Nanobody variants against a DUF1798 domain-containing protein

Target, a DUF1798 domain-containing protein from Bacillaceae: MKLSEQTEKLNHHLETLRERFEKSEAPSDRKDRSFFNMVKAETAPIYDLLESWERDASAAVKERKASVHPNQVQSTRENMELLLMHSYYLDVRRKRYMELYTSIRYVFDLLLDTLEEEDK

Starting nanobody, numbered sequentially along the chain: EVQLVESGGGLVQPGGSLTLSCAASGSVSDIFKTAWYRQAPGKKRELVAGIMIYGFTVYADSVKGRFTISRDNAKNSVYLQMNSLRAEDTAVYYCAVFLIRIQAEHHWGQGTLVTVSS

The two are predicted to dock like this:
């Protein structure tokens, strides 16, 4: 899967996660096993994509094929992991959530713009 | 402030096993993720495995099925069980903690050497 396709899929996941944060209720018991298993199942493919994305984005930056900074790639990986958790457990105020969301989206959009310019 | 103490590194034959441990002390309430990274000579530091505050785990593809990360909350300790070790697993292994902050903040241990050699 090309880096641009990975980034577009993560951007889609980012929007789905934001919708979940805004429309869902926190679990009544954060230690509930059924809830944990549901979150694990839904997020596992996103974590897998995020690992591939970080590896491929880091390579693209090293090869000077993308204009994002290497630190932005690493911090976006970490912010997305945190956002995933907050989207299901609703354990953060909306202002903080949207700061993470905006930071992640900015890097995804910047990367996609750079990759589109490389297309012939 | 968070202090990290890593242990468990050493020399092991291919196919062998090791358990690494990372004990955290200090201001541990803000830890979002504890992770193991490794750095082989001439290579970038890479994620090996991580465990998050709600117990979700992540693994690098190269170690899935061979390594298991676990946590003991009573001891504020995270363990990496490494099975079926290979020569390519030879590296300095670092424990890192990631804190819930406005800007991502992480602290690193001093590293523990794992050598896989016949």

All structures and effects described here are computational predictions, and real binding may differ.

Design 1 makes two substitutions in the starting nanobody's CDR2, F56->Y and Y59->H, and the predicted effect is strongly negative. F56 originally rests against target F36, V39, K40 and Y89, while Y59 only grazes target E51. The variant cannot be placed reliably. An added hydroxyl may suit the largely nonpolar patch poorly, but neither substitution is tested alone.

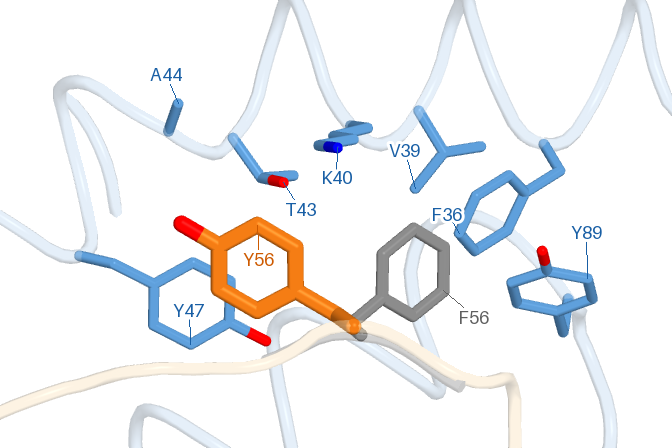
F56->Y near target F36, V39, K40 and Y89, with the old side chain gray, the new one orange and target residues blue. Each close-up shows one of several predicted models, with close polar atoms joined by dashes; the description keeps to bonds found in a majority of the models.

Design 2 combines K33->F in CDR1 with F98->N in CDR3, with a strongly negative predicted effect. In the start, K33 forms a salt bridge with target E81 and F98 lies against target E78. The binding mode becomes uncertain, plausibly because a complementary charge and a broad packing surface disappear together.

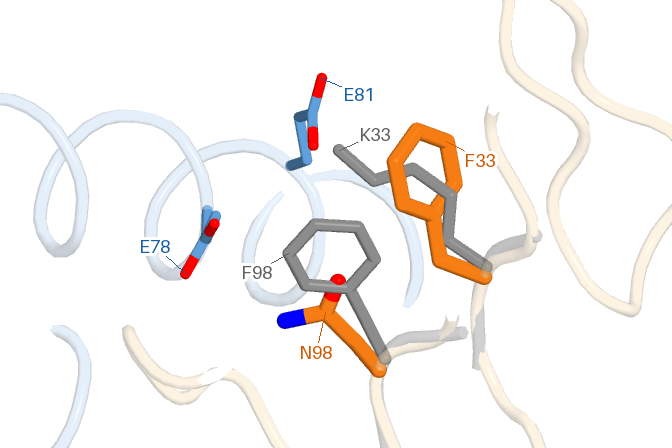
K33->F and F98->N laid onto the earlier pose, beside target E78 and E81.

Design 3 carries F32->G in CDR1 and Y54->F in CDR2. Its predicted effect is strongly negative. Glycine removes the ring that meets target L82, and phenylalanine lacks the hydroxyl with which Y54 can hydrogen-bond to target D91. No dependable complex emerges, and either loss could be responsible.

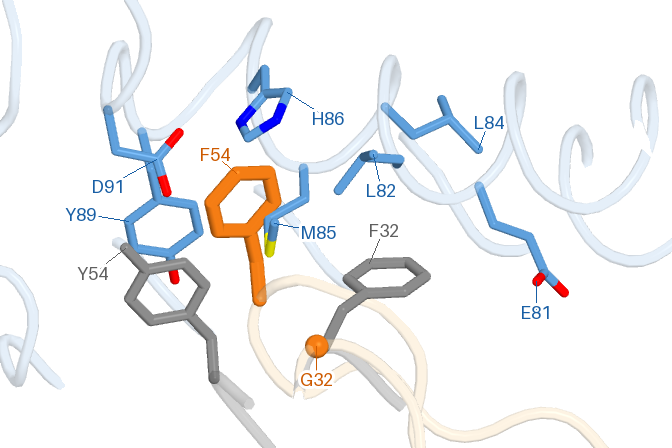
F32->G and Y54->F laid onto the earlier pose, with target L82, M85, Y89 and D91.

Design 4 tests Y54->F alone, and the predicted effect is again strongly negative. The ring that lies against target M85 and Y89 is retained, yet the nanobody has no reliable placement. Since only the hydroxyl is removed, the hydrogen bond to target D91 appears important.

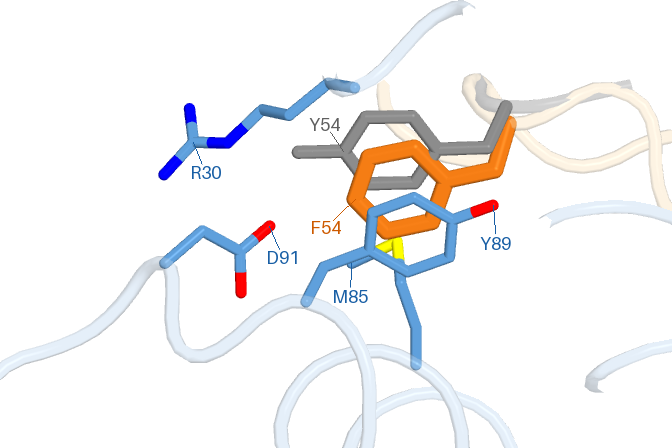
Y54->F superimposed on the earlier pose, near target M85, Y89 and D91.

In design 5, Y54->Q and F56->L together have a large negative predicted effect. Both aromatic residues that contact target Y89 are replaced, and the complex is poorly defined. Glutamine can hydrogen-bond and leucine is hydrophobic, but the pair probably cannot reproduce the shape and reach of the rings.

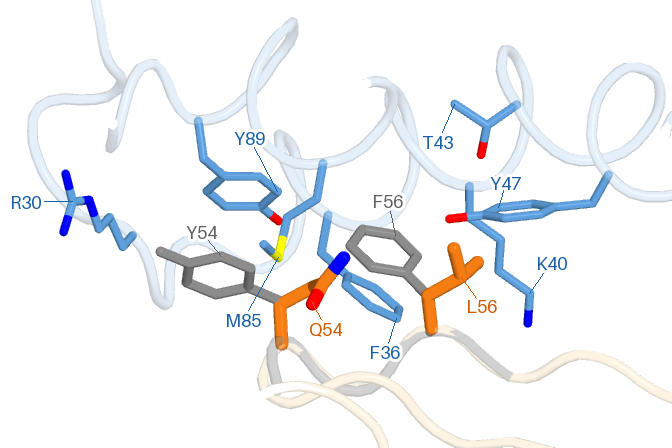
Y54->Q and F56->L laid onto the earlier pose, with target F36, K40, M85 and Y89.

Design 6 introduces G55->W in CDR2, for a strongly negative predicted effect. The glycine only brushes target F36, and the tryptophan variant has no trustworthy pose. A bulky residue between binder Y54 and F56 may crowd the interface or disturb a backbone shape that glycine permits.

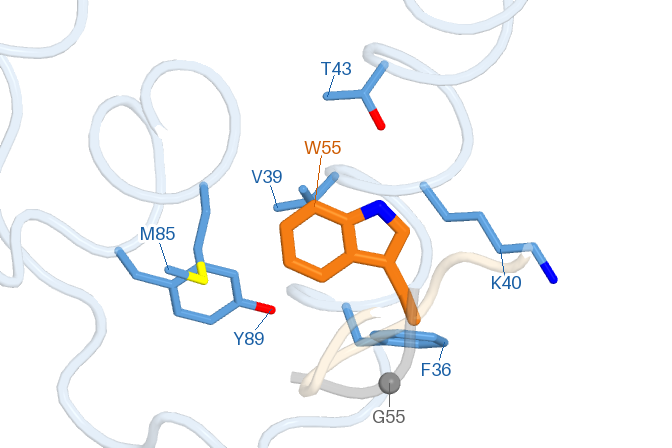
G55->W among target F36, V39, M85 and Y89.

Design 7 makes I53->V in CDR2, and the predicted effect is neutral. The shorter side chain nearly loses contact with target M85. Elsewhere, binder A104 gains contact with target E78, while binder R101 loses a backbone hydrogen bond to target R96. These changes may offset each other, and the start remains the running best.

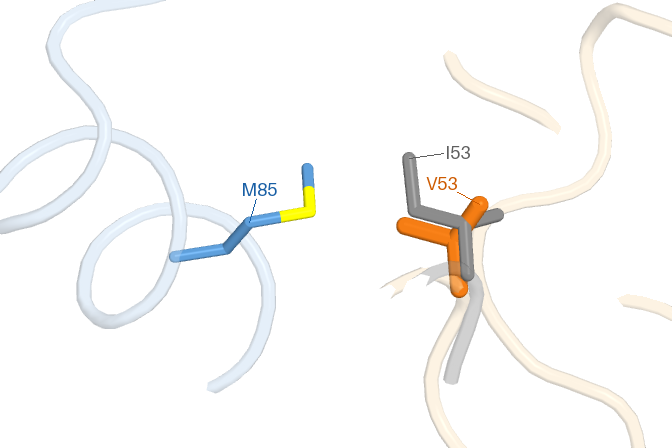
I53->V beside target M85.

Design 8 places V58->R in CDR2. The predicted effect is positive. Arginine keeps valine's contact with target Y47 and adds salt bridges to target D48 and E51. The pose shifts, costing binder K33 its packing against target E81 and binder Y54 its packing against target M85, but the new charge pairing apparently outweighs this. Design 8 becomes the running best.

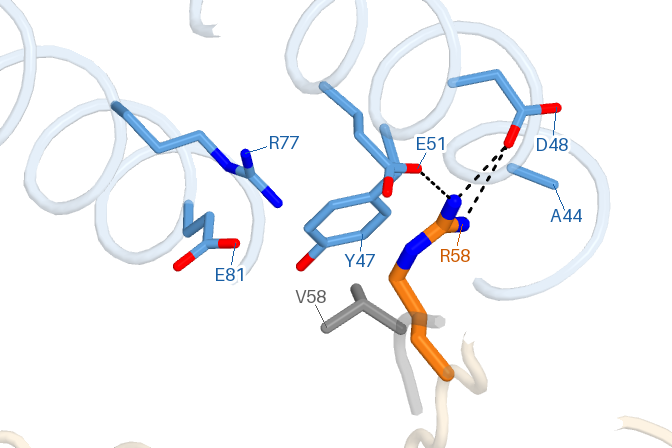
V58->R with target Y47, D48 and E51.

Design 9 adds F98->L, with a neutral predicted effect. Leucine lies against target E78 as phenylalanine does, suggesting that this contact needs no aromatic ring. Binder F32 gains contacts with target E81 and M85, and binder M52 with target Y47, without a net benefit. The substitution is not kept.

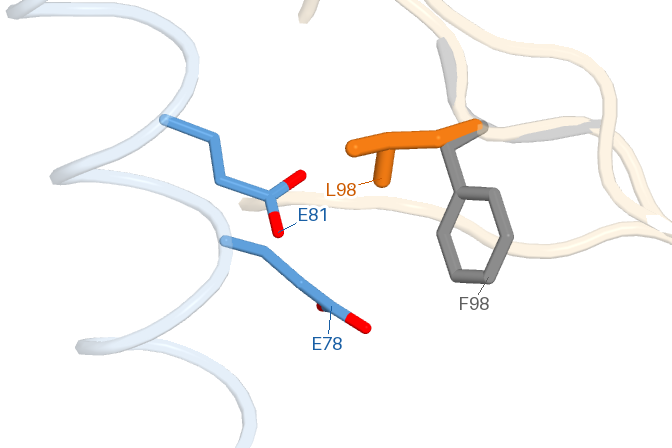
F98->L near target E78 and E81.

For design 10, M52->R in CDR2, the predicted effect is strongly negative. Methionine sits against target E81, so arginine might seem a natural partner, yet the variant cannot be positioned with confidence. The site may be too confined for a long, charged side chain, particularly with binder K33 already paired to that glutamate.

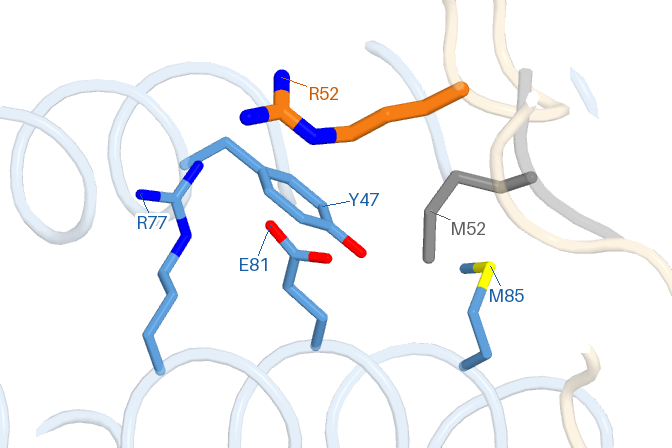
M52->R among target Y47, R77, E81 and M85.

Design 11 pairs M52->F with A104->H in CDR3, and the predicted effect is positive. F52 keeps the contact with target E81 and also reaches target Y47. H104 retains alanine's packing against target S75 and E78, adding hydrogen bonds to target E78, N79 and the S75 backbone. Binder F32 also gains contact with target E81 and M85. Fuller packing and new polar bonds may both contribute, and both substitutions enter the running best.

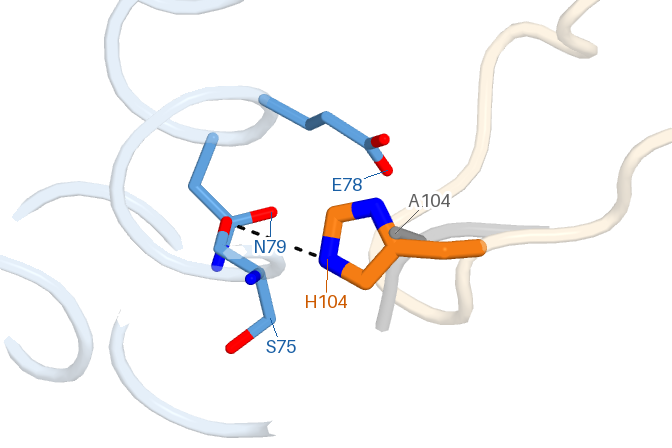
A104->H with target S75, E78 and N79.

Design 12 makes F98->M and I102->K in CDR3, giving a positive predicted effect. Flexible methionine keeps the contact with target E78 and extends to target L82, where binder Q103 also takes over packing from binder I100. Position 102 has no persistent target contact before or after, so contacts do not reveal what lysine contributes. Both substitutions are carried forward.

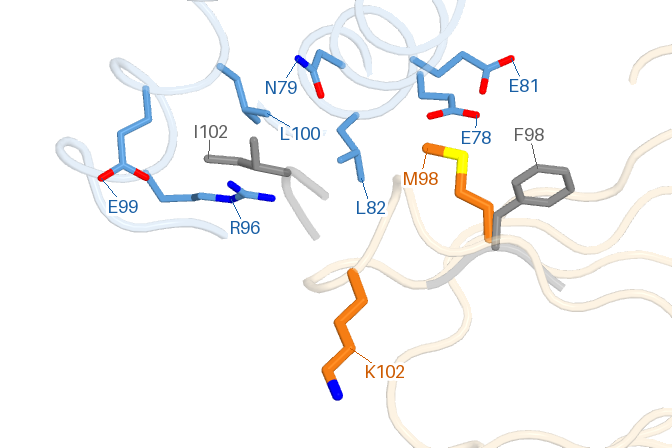
F98->M and I102->K, with target E78, L82, R96 and E99.

The predicted effect of design 13, Y54->M, is strongly negative. Tyrosine's packing against target Y89 and D91 is lost, along with its hydrogen bond to D91. In a shifted pose, methionine occupies the target F36, V39 and K40 patch, and binder F56 moves to target A44 and Y47. This suggests that Y54 holds the loop in register.

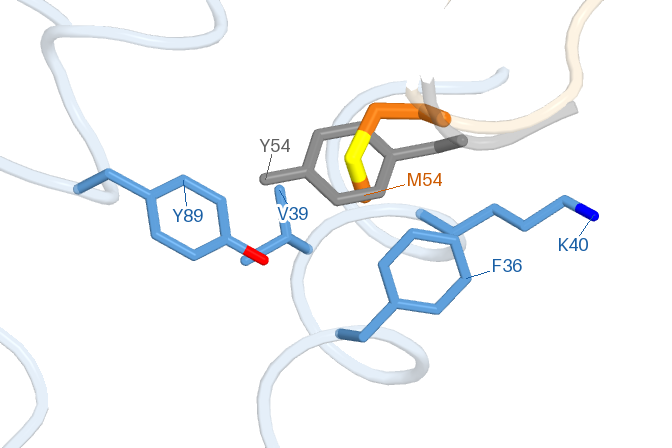
Y54->M near target F36, V39, K40 and Y89, with the old binder laid onto the new pose.

Design 14 combines F52->Y with H106->W in CDR3, and the predicted effect is negative. Y52 keeps the packing against target Y47 and E81 and adds a hydrogen bond to E81. W106 still hydrogen-bonds to target E78 but loses histidine's packing there and its bond to target Q74. Those losses may dominate, although a cost of burying the new hydroxyl cannot be excluded.

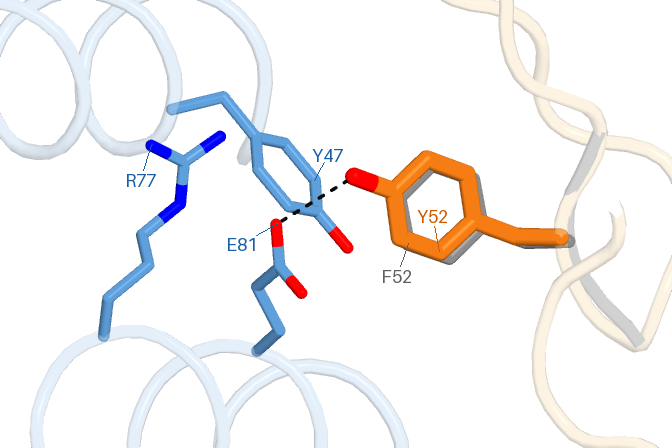
F52->Y beside target Y47, R77 and E81.

With F32->N and Y54->L, design 15 has a large negative predicted effect. F32 spans target E81, L82 and M85, whereas asparagine keeps only L82. Leucine cannot supply the hydrogen bond to target D91 and instead meets target V39 and L84. Binder F56 slides toward target T43, A44 and Y47, resembling the shift in design 13.

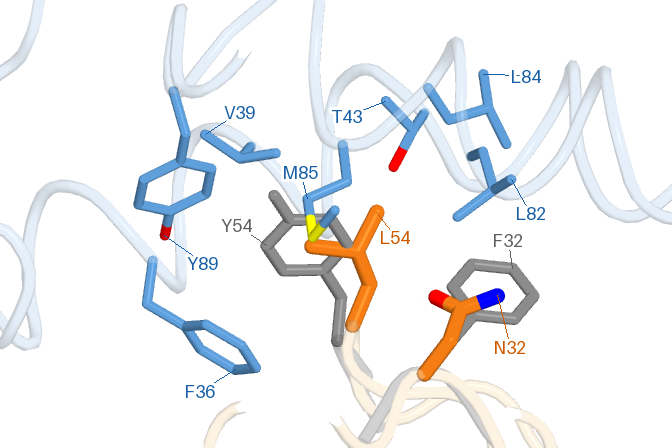
F32->N and Y54->L near target V39, L82 and L84, with the old binder laid onto the new pose.

Design 16 carries F56->S and, in CDR3, I100->T. The predicted effect is strongly negative. F56 contacts target F36, V39, K40, M85 and Y89, while serine scarcely reaches F36. Position 100 only skims target L82 and R96 with either residue, so the lost aromatic packing is the likelier cause.

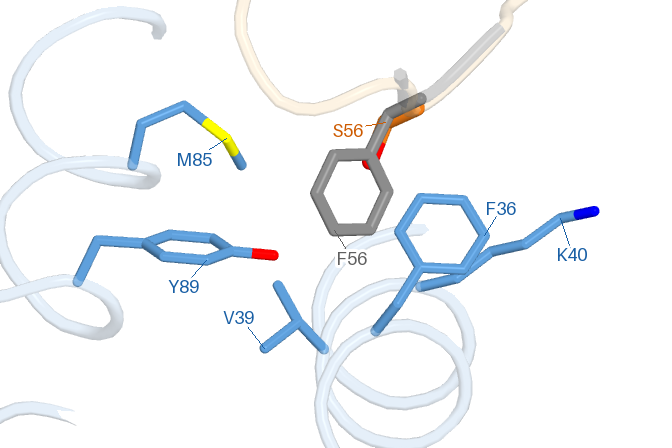
F56->S with target F36, V39, K40, M85 and Y89.

Design 17 introduces G55->M and F56->I, for a strongly negative predicted effect. Methionine, like glycine, makes only glancing contact with target F36. Isoleucine retains target F36, V39 and M85 but loses K40 and Y89. A branched side chain may cover this patch less well than a ring, and replacing glycine may also strain the loop.

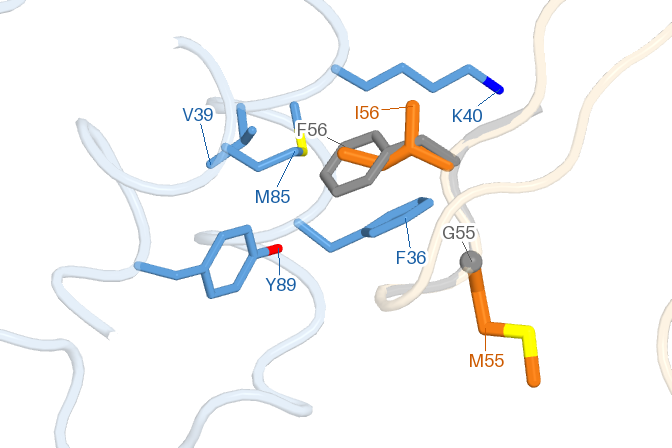
G55->M and F56->I beside target F36, V39, K40, M85 and Y89.

In design 18, K33->L accompanies F56->I, and the predicted effect is strongly negative. Leucine gives up the salt bridge to target E81 and finds no stable contact. The nanobody adopts a different pose, with I56 against target D91 instead of the hydrophobic patch. The two losses may together remove what orients the binder.

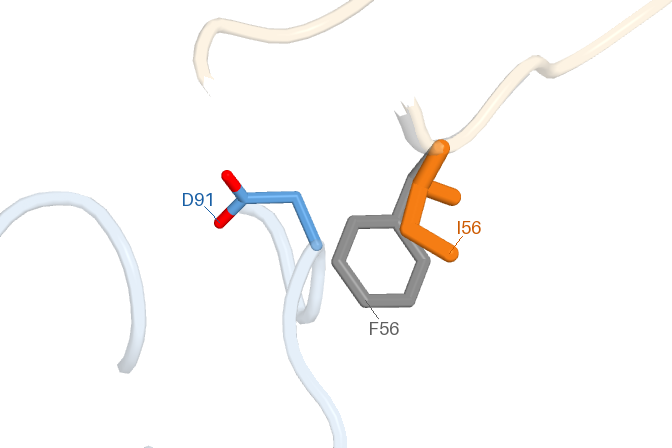
F56->I near target D91, with the old binder laid onto the new pose.

Design 12 is the best overall, carrying M52->F, V58->R, F98->M, I102->K and A104->H. Their combined predicted effect relative to the start is strongly positive, and the interface is modelled with confidence.

Its sequence is: EVQLVESGGGLVQPGGSLTLSCAASGSVSDIFKTAWYRQAPGKKRELVAGIFIYGFTRYADSVKGRFTISRDNAKNSVYLQMNSLRAEDTAVYYCAVMLIRKQHEHHWGQGTLVTVSS

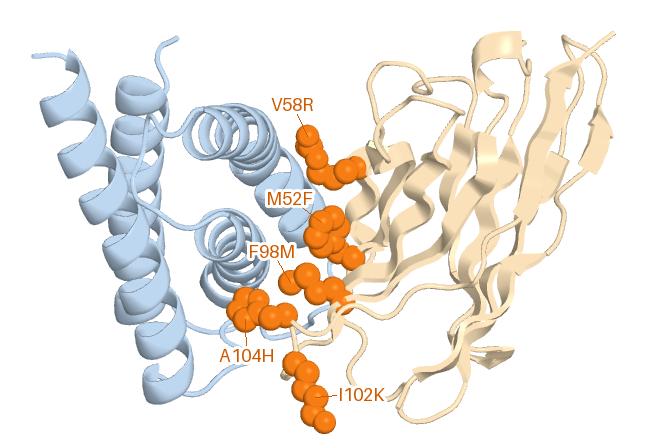
The final complex, with the target pale blue, the binder pale orange and side chains that differ from the start as orange spheres.

Against this target, the predictions favor a binder anchored by an aromatic CDR2. Tyrosine at 54 hydrogen-bonds to target D91, phenylalanine at 56 covers target F36, V39, K40, M85 and Y89, and glycine lies between them. Every variant that alters these positions fares much worse, although 56 is changed only alongside other residues. Hydrophobic side chains at binder 32, 52 and 98 extend the packing across target Y47, E78, E81, L82 and M85.

The predictions also favor well-placed partners for the target's acidic residues: arginine at binder 58 for D48 and E51, lysine at 33 for E81, and histidines at 104 and 106 for E78 and its polar neighbors. Of these, only the arginine is tested alone. Valine at binder 53 and leucine at 98 are tolerated without gain. The changes to avoid are removing the hydroxyl at 54, adding bulk at 55, giving up phenylalanine at 56, and placing arginine at 52 despite the nearby glutamate.